The target is a YuzB family protein from Aquibacillus.

Target sequence: MGILSKLLGKNGPKKIECCETNLMMFYSDEDLDNFEDFADEHGLEIKEMECLDNCEECPLSPYAVFDKQKIFADSPEEVLTKIKDIITKEQTT

Starting antibody Fv, numbered sequentially along each chain: VH: QVQLQQSGAELARPGASVKLSCKATGYTFTGYEMQWVKQRPGQGMEWIGAINPATGSTRYTQKFKGKATLTADKSSSTAFMQLRSLASEDSAVYYCARLILEGHRVLFDYWGQGTTLTVSS VL: QAVVTQESALTTSPGETVTLTCRSSTGAITAAHFANWVQEKPDHLFTGLIGGTSYRAPGVPARFSGSLIGDKAALTITGAQTEDEAIYFCALLYRATTVFGGGTKLTVL

Folding the sequences together gives this model.
């Protein structure tokens, strides 16, 4: 009841939001598979967004938005690590 | 005026290393991805990899992992490519090129003049 | 992995419309491939023309246009000029990699 309720209690499952251009430019097929596996493991939804015509939010680095936080990293792998850290912190508070 | 000025021709022996440079002027160096391309005489173009000059993050074609190392120096607005363990197949012209990445507008625009590398046995 | 294929050579005349094509071995080229067209003139003079399928780089003449035609990316030169004689490379940017075609030698007679 607790963990599932926390994840779903915010009006449905939490989402990893990705810009289409960022995904296509910086994520390999393996990176995308890893994102899908991670989302399935944690009950998350992956949502693709059109690239907003705003260069400040479409950087030269892999990124995603999770829990309304913009997450930038040197690799798609590191993006997932940062998301996992956020999930872990929420579960220990 | 955007300009990518590459270092001069190199002559090297097999087994050596070389470091090629690409100096950017006329724009904010850290705002654009820099890409590196190999062209052998009479052959097509091979993509080597790309670097984010702001962070130093890199991407490489599998063939060039372990062969090429891309770096960038923000203070001099210069991108570098080191090629190690040189062999005859590394003889080529090497280009740096700037990539615009603005939403769906993803395009090469400016190219360096190329650096000729000759590896003699 | 992907092989990008272009016509090896095409001939046109001044004032004619010519279309160069670009095909991927892995399937249809879509907007997600951000197809690019790059011009090589003598003495290794490279200039980016088109990217993101259809966006012209600044300063590129309007006679150059990019599109998708069926499963292929296309560069169309409407009203070719003698200075358009060059080698034209297609490049696809997809899944963290860039793949170049073999280039098309365009002759303008």
């Amino acid at each position: 009841m607790g963990i599932l309720s926390k994840l779903l209690g915010k009006n449905g499952p939490k989402k990893i939001e990705c810009c289409e251009t960022n995904l296509m430019m910086f994520y390999s097929d393996e990176d995308l598979d890893n994102f899908e596996d991670f989302a399935d493991e944690h009950g998350l939804e992956i949502k693709e967004m059109e690239c907003l015509d705003n260069c400040e939010e479409c950087p030269l680095s892999p990124y995603a938005v999770f829990d309304k936080q913009k997450i930038f990293a040197d690799s798609p792998e590191e993006v997932l690590t940062k998301i996992k850290d956020i999930i872990t912190k929420e579960q220990t508070t | 005026q955007v300009q990518l000025q590459q270092s001069g021709a190199e002559l090297a022996r097999p087994g050596a290393s070389v470091k090629l440079s690409c100096k950017a002027t006329g724009y904010t160096f850290t705002g654009y991805e820099m890409q590196w391309v190999k062209q052998r005489p009479g052959q097509g173009m091979e993509w080597i990899g790309a670097i984010n000059p702001a962070t130093g993050s890199t991407r490489y074609t599998q063939k060039f992992k372990g062969k090429a190392t891309l770096t960038a120096d923000k203070s001099s607005s210069t991108a570098f490519m080191q090629l190690r363990s040189l062999a005859s197949e590394d003889s080529a012209v090497y280009y740096c090129a700037r990539l615009i990445l603005e939403g769906h507008r993803v395009l090469f625009d400016y190219w360096g003049q190329g650096t000729t590398l000759t590896v003699s046995s | 992995q992907a092989v990008v294929t272009q016509e090896s050579a095409l001939t046109t005349s001044p004032g004619e419309t010519v279309t160069l094509t670009c095909r991927s071995s892995t399937g249809a080229i879509t907007a997600a491939h951000f197809a690019n067209w790059v011009q090589e003139k003598p003495d290794h003079l490279f200039t980016g023309l088109i990217g993101g399928t259809s966006y012209r780089a600044p300063g590129v003449p309007a006679r150059f246009s990019g599109s998708l035609i069926g499963d292929k990316a296309a560069l169309t030169i409407t009203g070719a000029q003698t200075e358009d004689e060059a080698i034209y490379f297609c490049a696809l940017l997809y899944r963290a990699t860039t793949v170049f075609g073999g280039g098309t030698k365009l002759t303008v007679l």

Every structure and outcome here is a computer prediction, not a laboratory measurement.

The first variant puts glutamate in place of heavy-chain Tyr32, which only grazes the target's Leu60. The mutation is predicted to be tolerated, with no real gain, so the starting design remains the incumbent. Glutamate grazes Leu60 too, suggesting that the aromatic ring contributes little here.

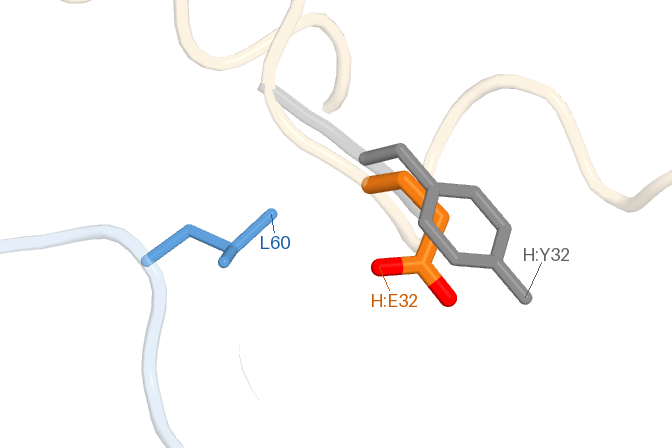
Glutamate in place of heavy-chain Tyr32 near Leu60, with the old side chain gray, the new one orange and the target blue. Here and below, any dashes link polar atoms that lie close in one sampled model; some don't hold up in repeat predictions, and the text doesn't count them.

Next come leucine in place of heavy-chain Gly31, at the fringe of the target's Leu60, and arginine in place of heavy-chain Leu101, which rests against the target's Met25, Phe26, Cys58 and Leu60. The modelled interaction gets far weaker, and no reliable binding arrangement emerges. A charge would plausibly suit that nonpolar patch poorly, though either mutation could be responsible.

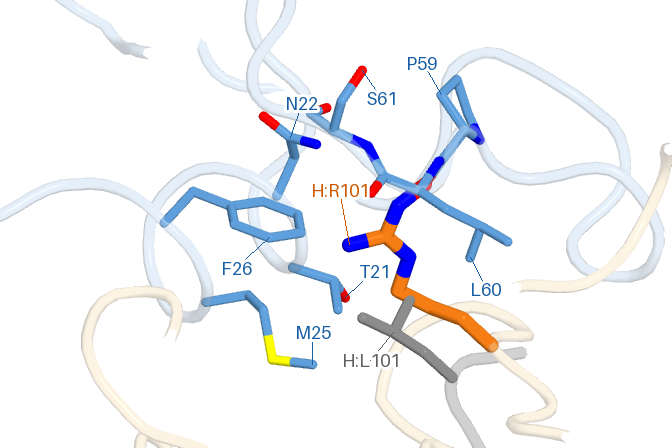
Arginine in place of heavy-chain Leu101, with target residues including Met25, Phe26 and Leu60.

Methionine in place of heavy-chain Arg59 is paired with valine in place of light-chain Leu93. The original residues lie against the target's Phe26 and Met25, respectively. This variant is predicted to bind much more weakly, and its position on the target is uncertain. Both side chains get shorter, which may loosen the fit around these neighboring hydrophobic residues.

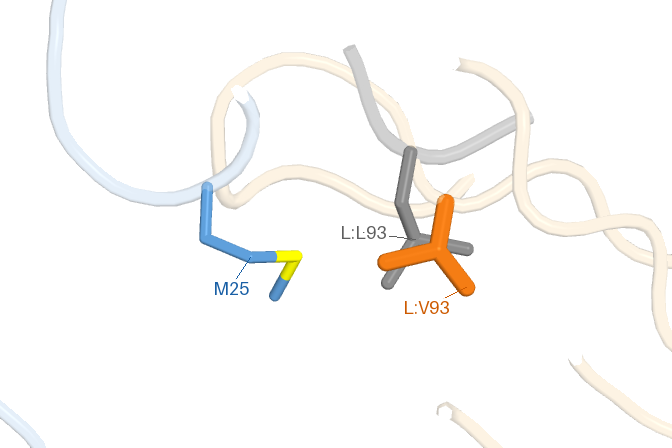
Valine in place of light-chain Leu93, beside the target's Met25.

Another variant has proline in place of heavy-chain Leu99, which just brushes the target's Met25, and phenylalanine in place of light-chain Arg95. That arginine forms a salt bridge with the target's Asp29, contacts Met24, Ser28 and Leu32, and hydrogen-bonds to Met24 backbone to backbone. The pair is predicted to be damaging, with no dependable model of the complex. Phenylalanine cannot keep the salt bridge, and proline may also distort the heavy-chain loop.

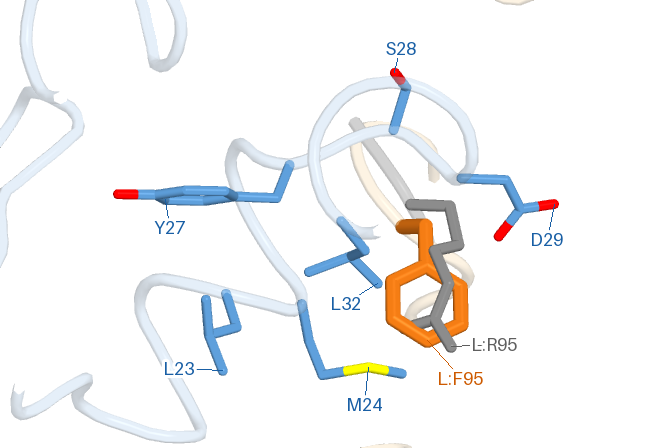
Phenylalanine in place of light-chain Arg95, with target residues including Met24, Asp29 and Leu32.

Lysine in place of that same light-chain Arg95 comes with serine in place of heavy-chain Gly31, on the edge of the target's Leu60. The modelled interaction gets stronger, and this variant becomes the incumbent. Lysine keeps the Asp29 salt bridge, the Met24 backbone bond and the packing against Leu32, while serine only skims Leu60. Elsewhere, heavy-chain His104 gains a hydrogen bond to the target's Glu50. That may help, but neither mutation can be credited alone.

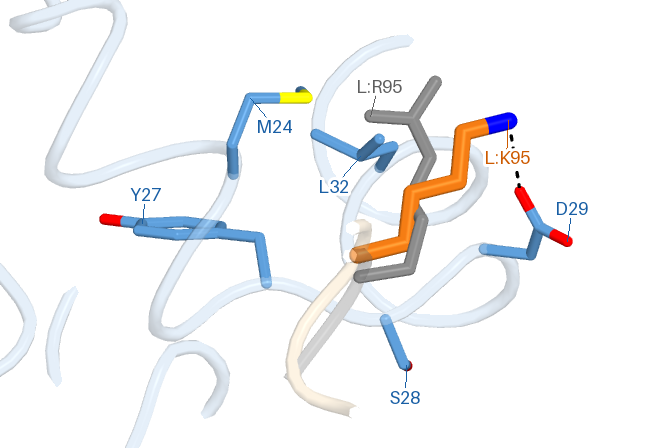
Lysine in place of light-chain Arg95, with target residues including Met24, Asp29 and Leu32.

The next mutations are isoleucine in place of heavy-chain Leu101, now against the target's Met25, Phe26 and Leu60, and proline in place of heavy-chain His104, the partner of the target's Glu50. Together they are predicted to be advantageous, and both are carried forward. Isoleucine keeps Leu60, proline only brushes the target's Thr21, and light-chain Phe34 picks up Met25. Since the Glu50 bond is lost, the contacts do not readily explain the gain; proline may stiffen the loop in a useful shape.

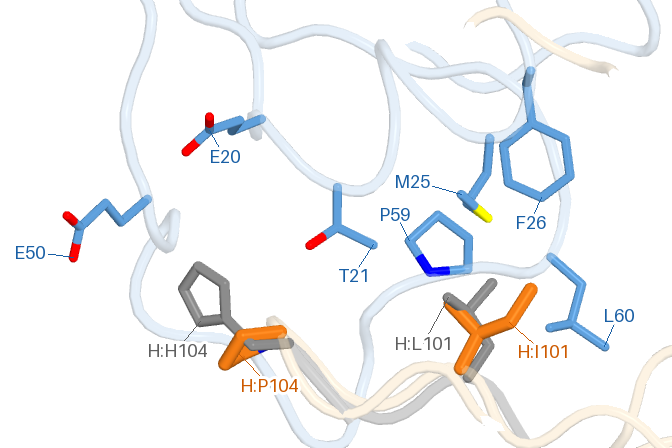
Isoleucine and proline in place of heavy-chain Leu101 and His104, with target residues including Thr21, Met25, Glu50 and Leu60.

In the light chain, tyrosine in place of Phe34 accompanies arginine in place of Ala96. Phe34 covers the target's Thr21, Met24 and Met25, while Ala96 nestles against Phe26 and Tyr27 and makes a backbone hydrogen bond with Met24. Predicted binding is far weaker, and the model finds no convincing placement. Arginine may be too large for alanine's niche, or the added hydroxyl may sit badly among the methionines.

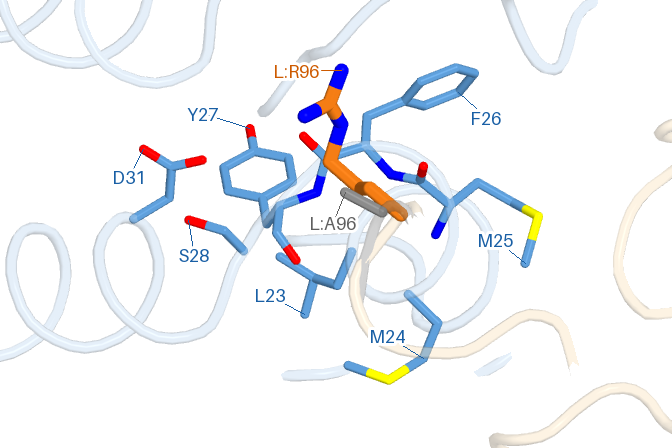
Arginine in place of light-chain Ala96, laid onto the incumbent's pose near the target's Met24, Phe26 and Tyr27.

Tyrosine in place of heavy-chain Arg59 is tried with asparagine in place of light-chain Lys95. In the incumbent, Arg59 lies on the target's Phe26 and hydrogen-bonds to the Met25 backbone, while Lys95 pairs with Asp29. The combination is predicted to be severely damaging, leaving no trustworthy arrangement. Both long, positive side chains are gone, probably taking their polar contacts with them.

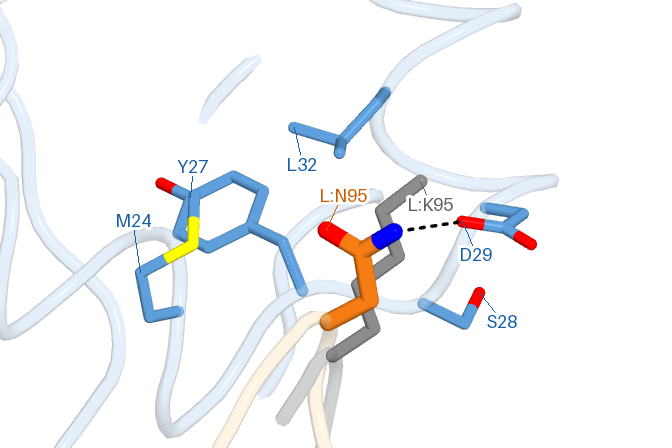
Asparagine in place of light-chain Lys95, with target residues including Met24, Asp29 and Leu32.

The heavy chain next receives proline in place of Glu33, which lightly touches the target's Phe26 and Leu60, and tyrosine in place of Gly103, whose backbone hydrogen-bonds to the target's Thr21. The modelled interaction gets much weaker. Proline makes no lasting contact, and tyrosine leans on Thr21 without the hydrogen bond. The antibody shifts, and heavy-chain Asn52 loses its bond to the target's Ser61. Either mutation could disturb a loop's shape.

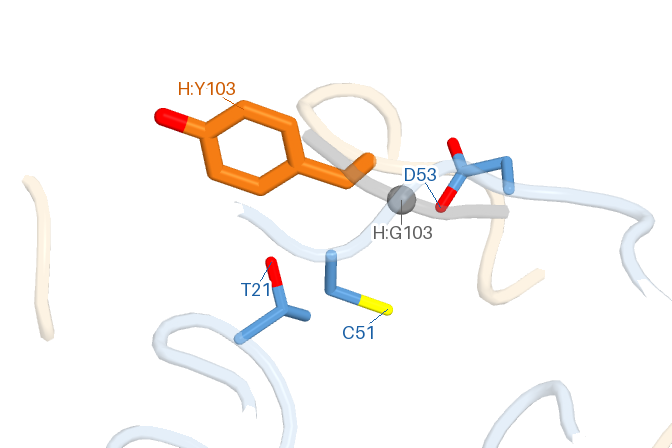
Tyrosine in place of heavy-chain Gly103, with the target's Thr21, Cys51 and Asp53.

Asparagine in place of the same heavy-chain Glu33 is combined with alanine in place of heavy-chain Ile101, which rests on the target's Leu60. This variant is predicted to bind far more weakly. Asparagine bonds to the Leu60 backbone and alanine meets the target's Met25 and Pro59, but the antibody moves, pulling heavy-chain Val106 and light-chain Leu93 off Met25. The new contacts apparently cannot repay the disrupted packing.

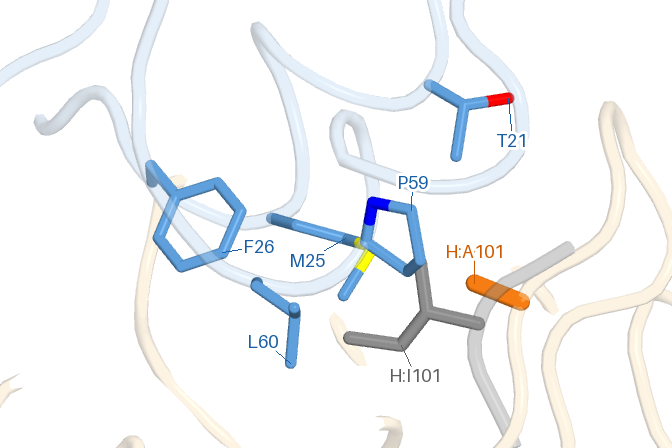
Alanine in place of heavy-chain Ile101, with target residues including Met25, Pro59 and Leu60.

Two adjacent light-chain mutations follow: alanine in place of Leu93, which contacts the target's Met25, and arginine in place of Tyr94, which contacts Met24. They are predicted to be highly damaging. Alanine still touches Met25, but arginine scarcely reaches Met24, and light-chain Lys95 stops packing against it. The methionines probably lose much of their nonpolar cover.

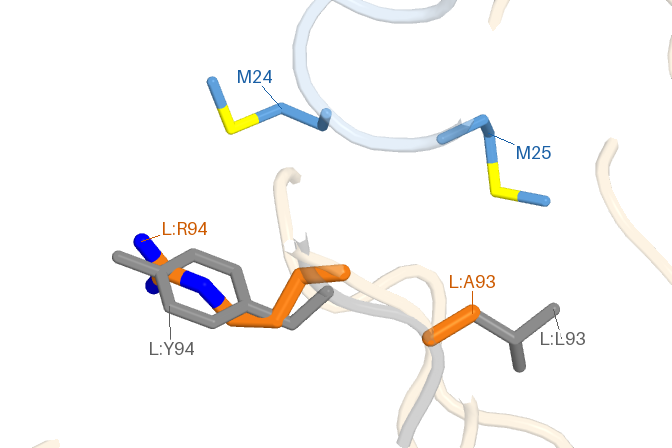
Alanine and arginine in place of light-chain Leu93 and Tyr94, beside the target's Met24 and Met25.

Valine in place of heavy-chain Ile101, on the target's Leu60, comes with tryptophan in place of light-chain Tyr94, on its Met24. The modelled interaction gets weaker. Both replacements keep those partners, but light-chain Phe34 loses Met25. Even similar side chains may alter the fit of their neighbors.

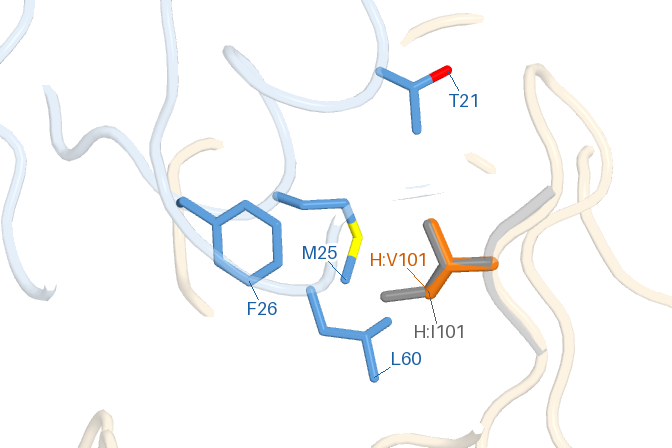
Valine in place of heavy-chain Ile101, with the target's Thr21, Met25, Phe26 and Leu60.

Arginine in place of heavy-chain Ser31, which skims the target's Leu60, is paired with tryptophan in place of light-chain Leu93, against its Met25. Much weaker binding is predicted. Arginine gains a salt bridge with the target's Glu57 and tryptophan still meets Met25, but light-chain Ala32 and Tyr94 lose Met24, and heavy-chain Arg59 loses its bond to the Met25 backbone. The bulky ring may wedge the surfaces apart.

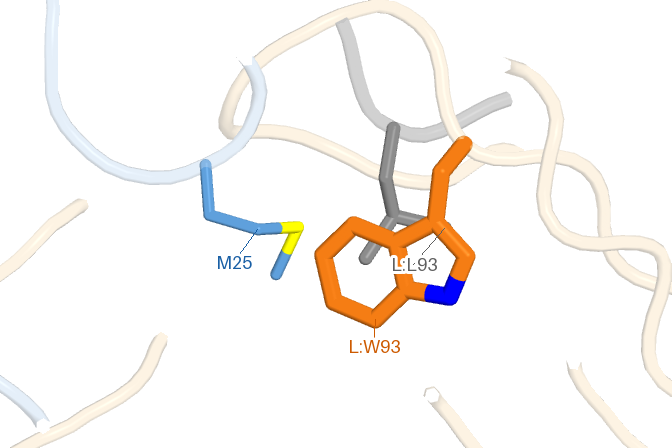
Tryptophan in place of light-chain Leu93, beside the target's Met25.

Isoleucine in place of heavy-chain Leu107, which has no stable target contact, accompanies arginine in place of light-chain Lys95, the partner of the target's Asp29. This pair is predicted to bind more weakly. Isoleucine stays clear of the target, and arginine keeps the salt bridge and backbone bond but not the packing on Met24. That fits a preference for lysine, although an indirect effect of isoleucine remains possible.

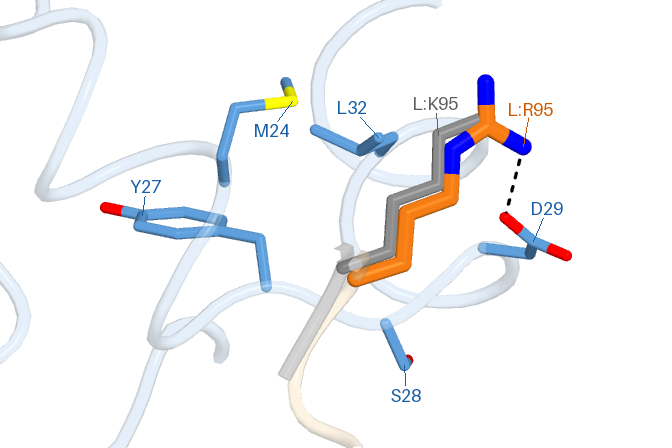
Arginine in place of light-chain Lys95, with target residues including Met24, Asp29 and Leu32.

Next are isoleucine in place of heavy-chain Ser31, near the target's Leu60, and serine in place of light-chain Ala96, against its Phe26 and Tyr27. The modelled interaction weakens sharply. Isoleucine finds no steady partner, and serine keeps Phe26 and the backbone bond but loses Tyr27. Heavy-chain Arg59 also loses its Met25 bond, and light-chain Lys95 its packing on Met24. A hydroxyl may be unwelcome in this snug aromatic niche, though its effect is not isolated.

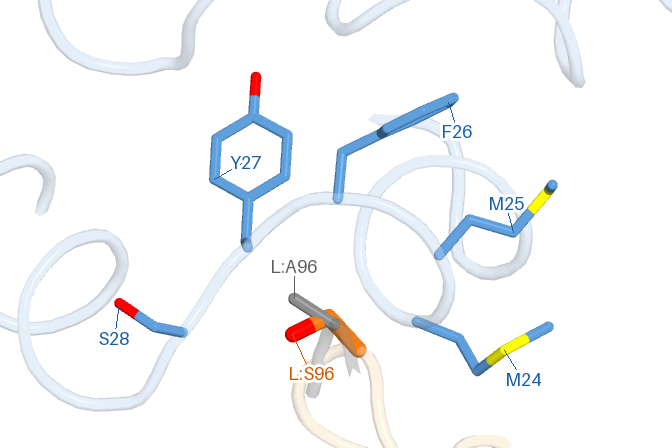
Serine in place of light-chain Ala96, with target residues including Met24, Phe26 and Tyr27.

Valine in place of light-chain Leu93, against the target's Met25, now appears alone. It is predicted to be damaging. Valine still reaches Met25 and heavy-chain Leu99 joins it, but light-chain Phe34 loses that contact. With the alanine and tryptophan variants, this suggests that leucine's size and shape suit the space best.

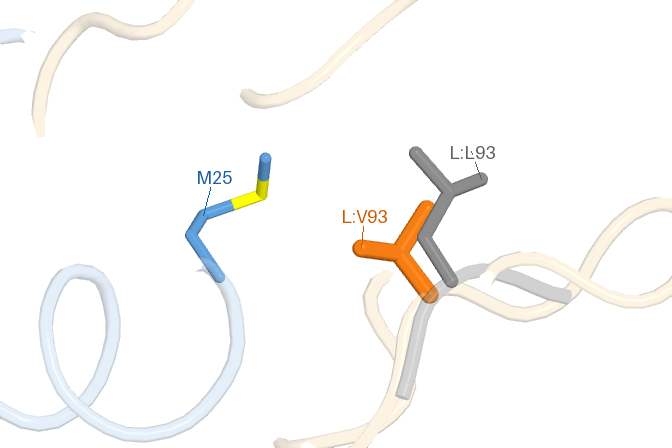
Valine in place of light-chain Leu93, next to the target's Met25.

Arginine in place of light-chain Ala32, which touches the target's Met24, is also tried alone. The variant is predicted to bind more tightly and becomes the incumbent. Arginine keeps Met24, lies along the target's Glu20, and forms salt bridges with Glu20 and Glu48. Its long stem likely preserves the packing while its charged tip reaches acidic residues that alanine cannot.

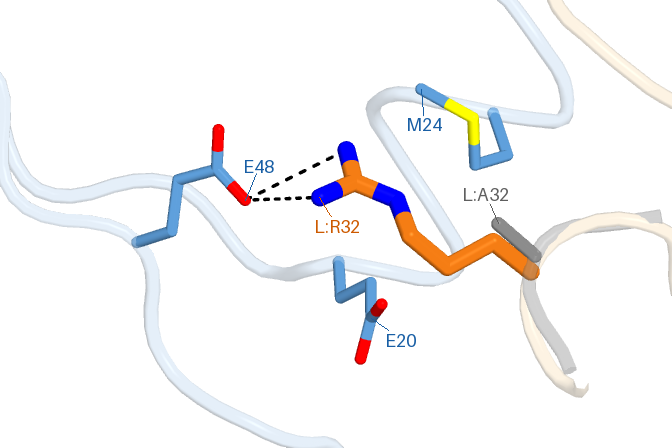
Arginine in place of light-chain Ala32, with the target's Glu20, Met24 and Glu48.

This is the best design overall, carrying heavy-chain Ser31, Ile101 and Pro104 and light-chain Arg32 and Lys95. It is predicted to bind far more tightly than the starting design, with moderate confidence in the modelled interface.

Final sequence: VH: QVQLQQSGAELARPGASVKLSCKATGYTFTSYEMQWVKQRPGQGMEWIGAINPATGSTRYTQKFKGKATLTADKSSSTAFMQLRSLASEDSAVYYCARLIIEGPRVLFDYWGQGTTLTVSS VL: QAVVTQESALTTSPGETVTLTCRSSTGAITARHFANWVQEKPDHLFTGLIGGTSYRAPGVPARFSGSLIGDKAALTITGAQTEDEAIYFCALLYKATTVFGGGTKLTVL

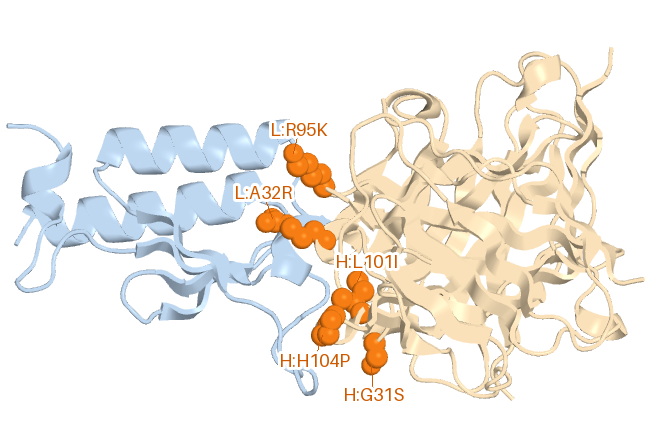
The final complex, with the target pale blue, the antibody pale orange and the side chains that differ from the start as orange spheres.

The predictions favor close nonpolar packing around the target's Met24, Met25, Phe26 and Leu60. Light-chain Phe34, Leu93, Tyr94 and Ala96 supply it, along with heavy-chain Ile101 and Val106. Leucine is preferred at light-chain 93, a small nonpolar residue appears best at light-chain 96, and a medium-sized hydrophobic one at heavy-chain 101.

Around that core, the predictions favor long, positive side chains: light-chain Arg32 for the target's Glu20 and Glu48, light-chain Lys95 for Asp29, and heavy-chain Arg59 for the Met25 backbone. Hydrogen bonds also run from heavy-chain Asn52 to the target's Leu60 and Ser61, from heavy-chain Gly103 to Thr21, and from the backbone of light-chain 95 and 96 to Met24.

The changes to avoid, inferred mostly from paired mutations, are adding charge to the core, resizing its side chains, removing the surrounding positive charges and putting bulk at heavy-chain 103. In these models, a new salt bridge pays off when the packing around the methionines survives.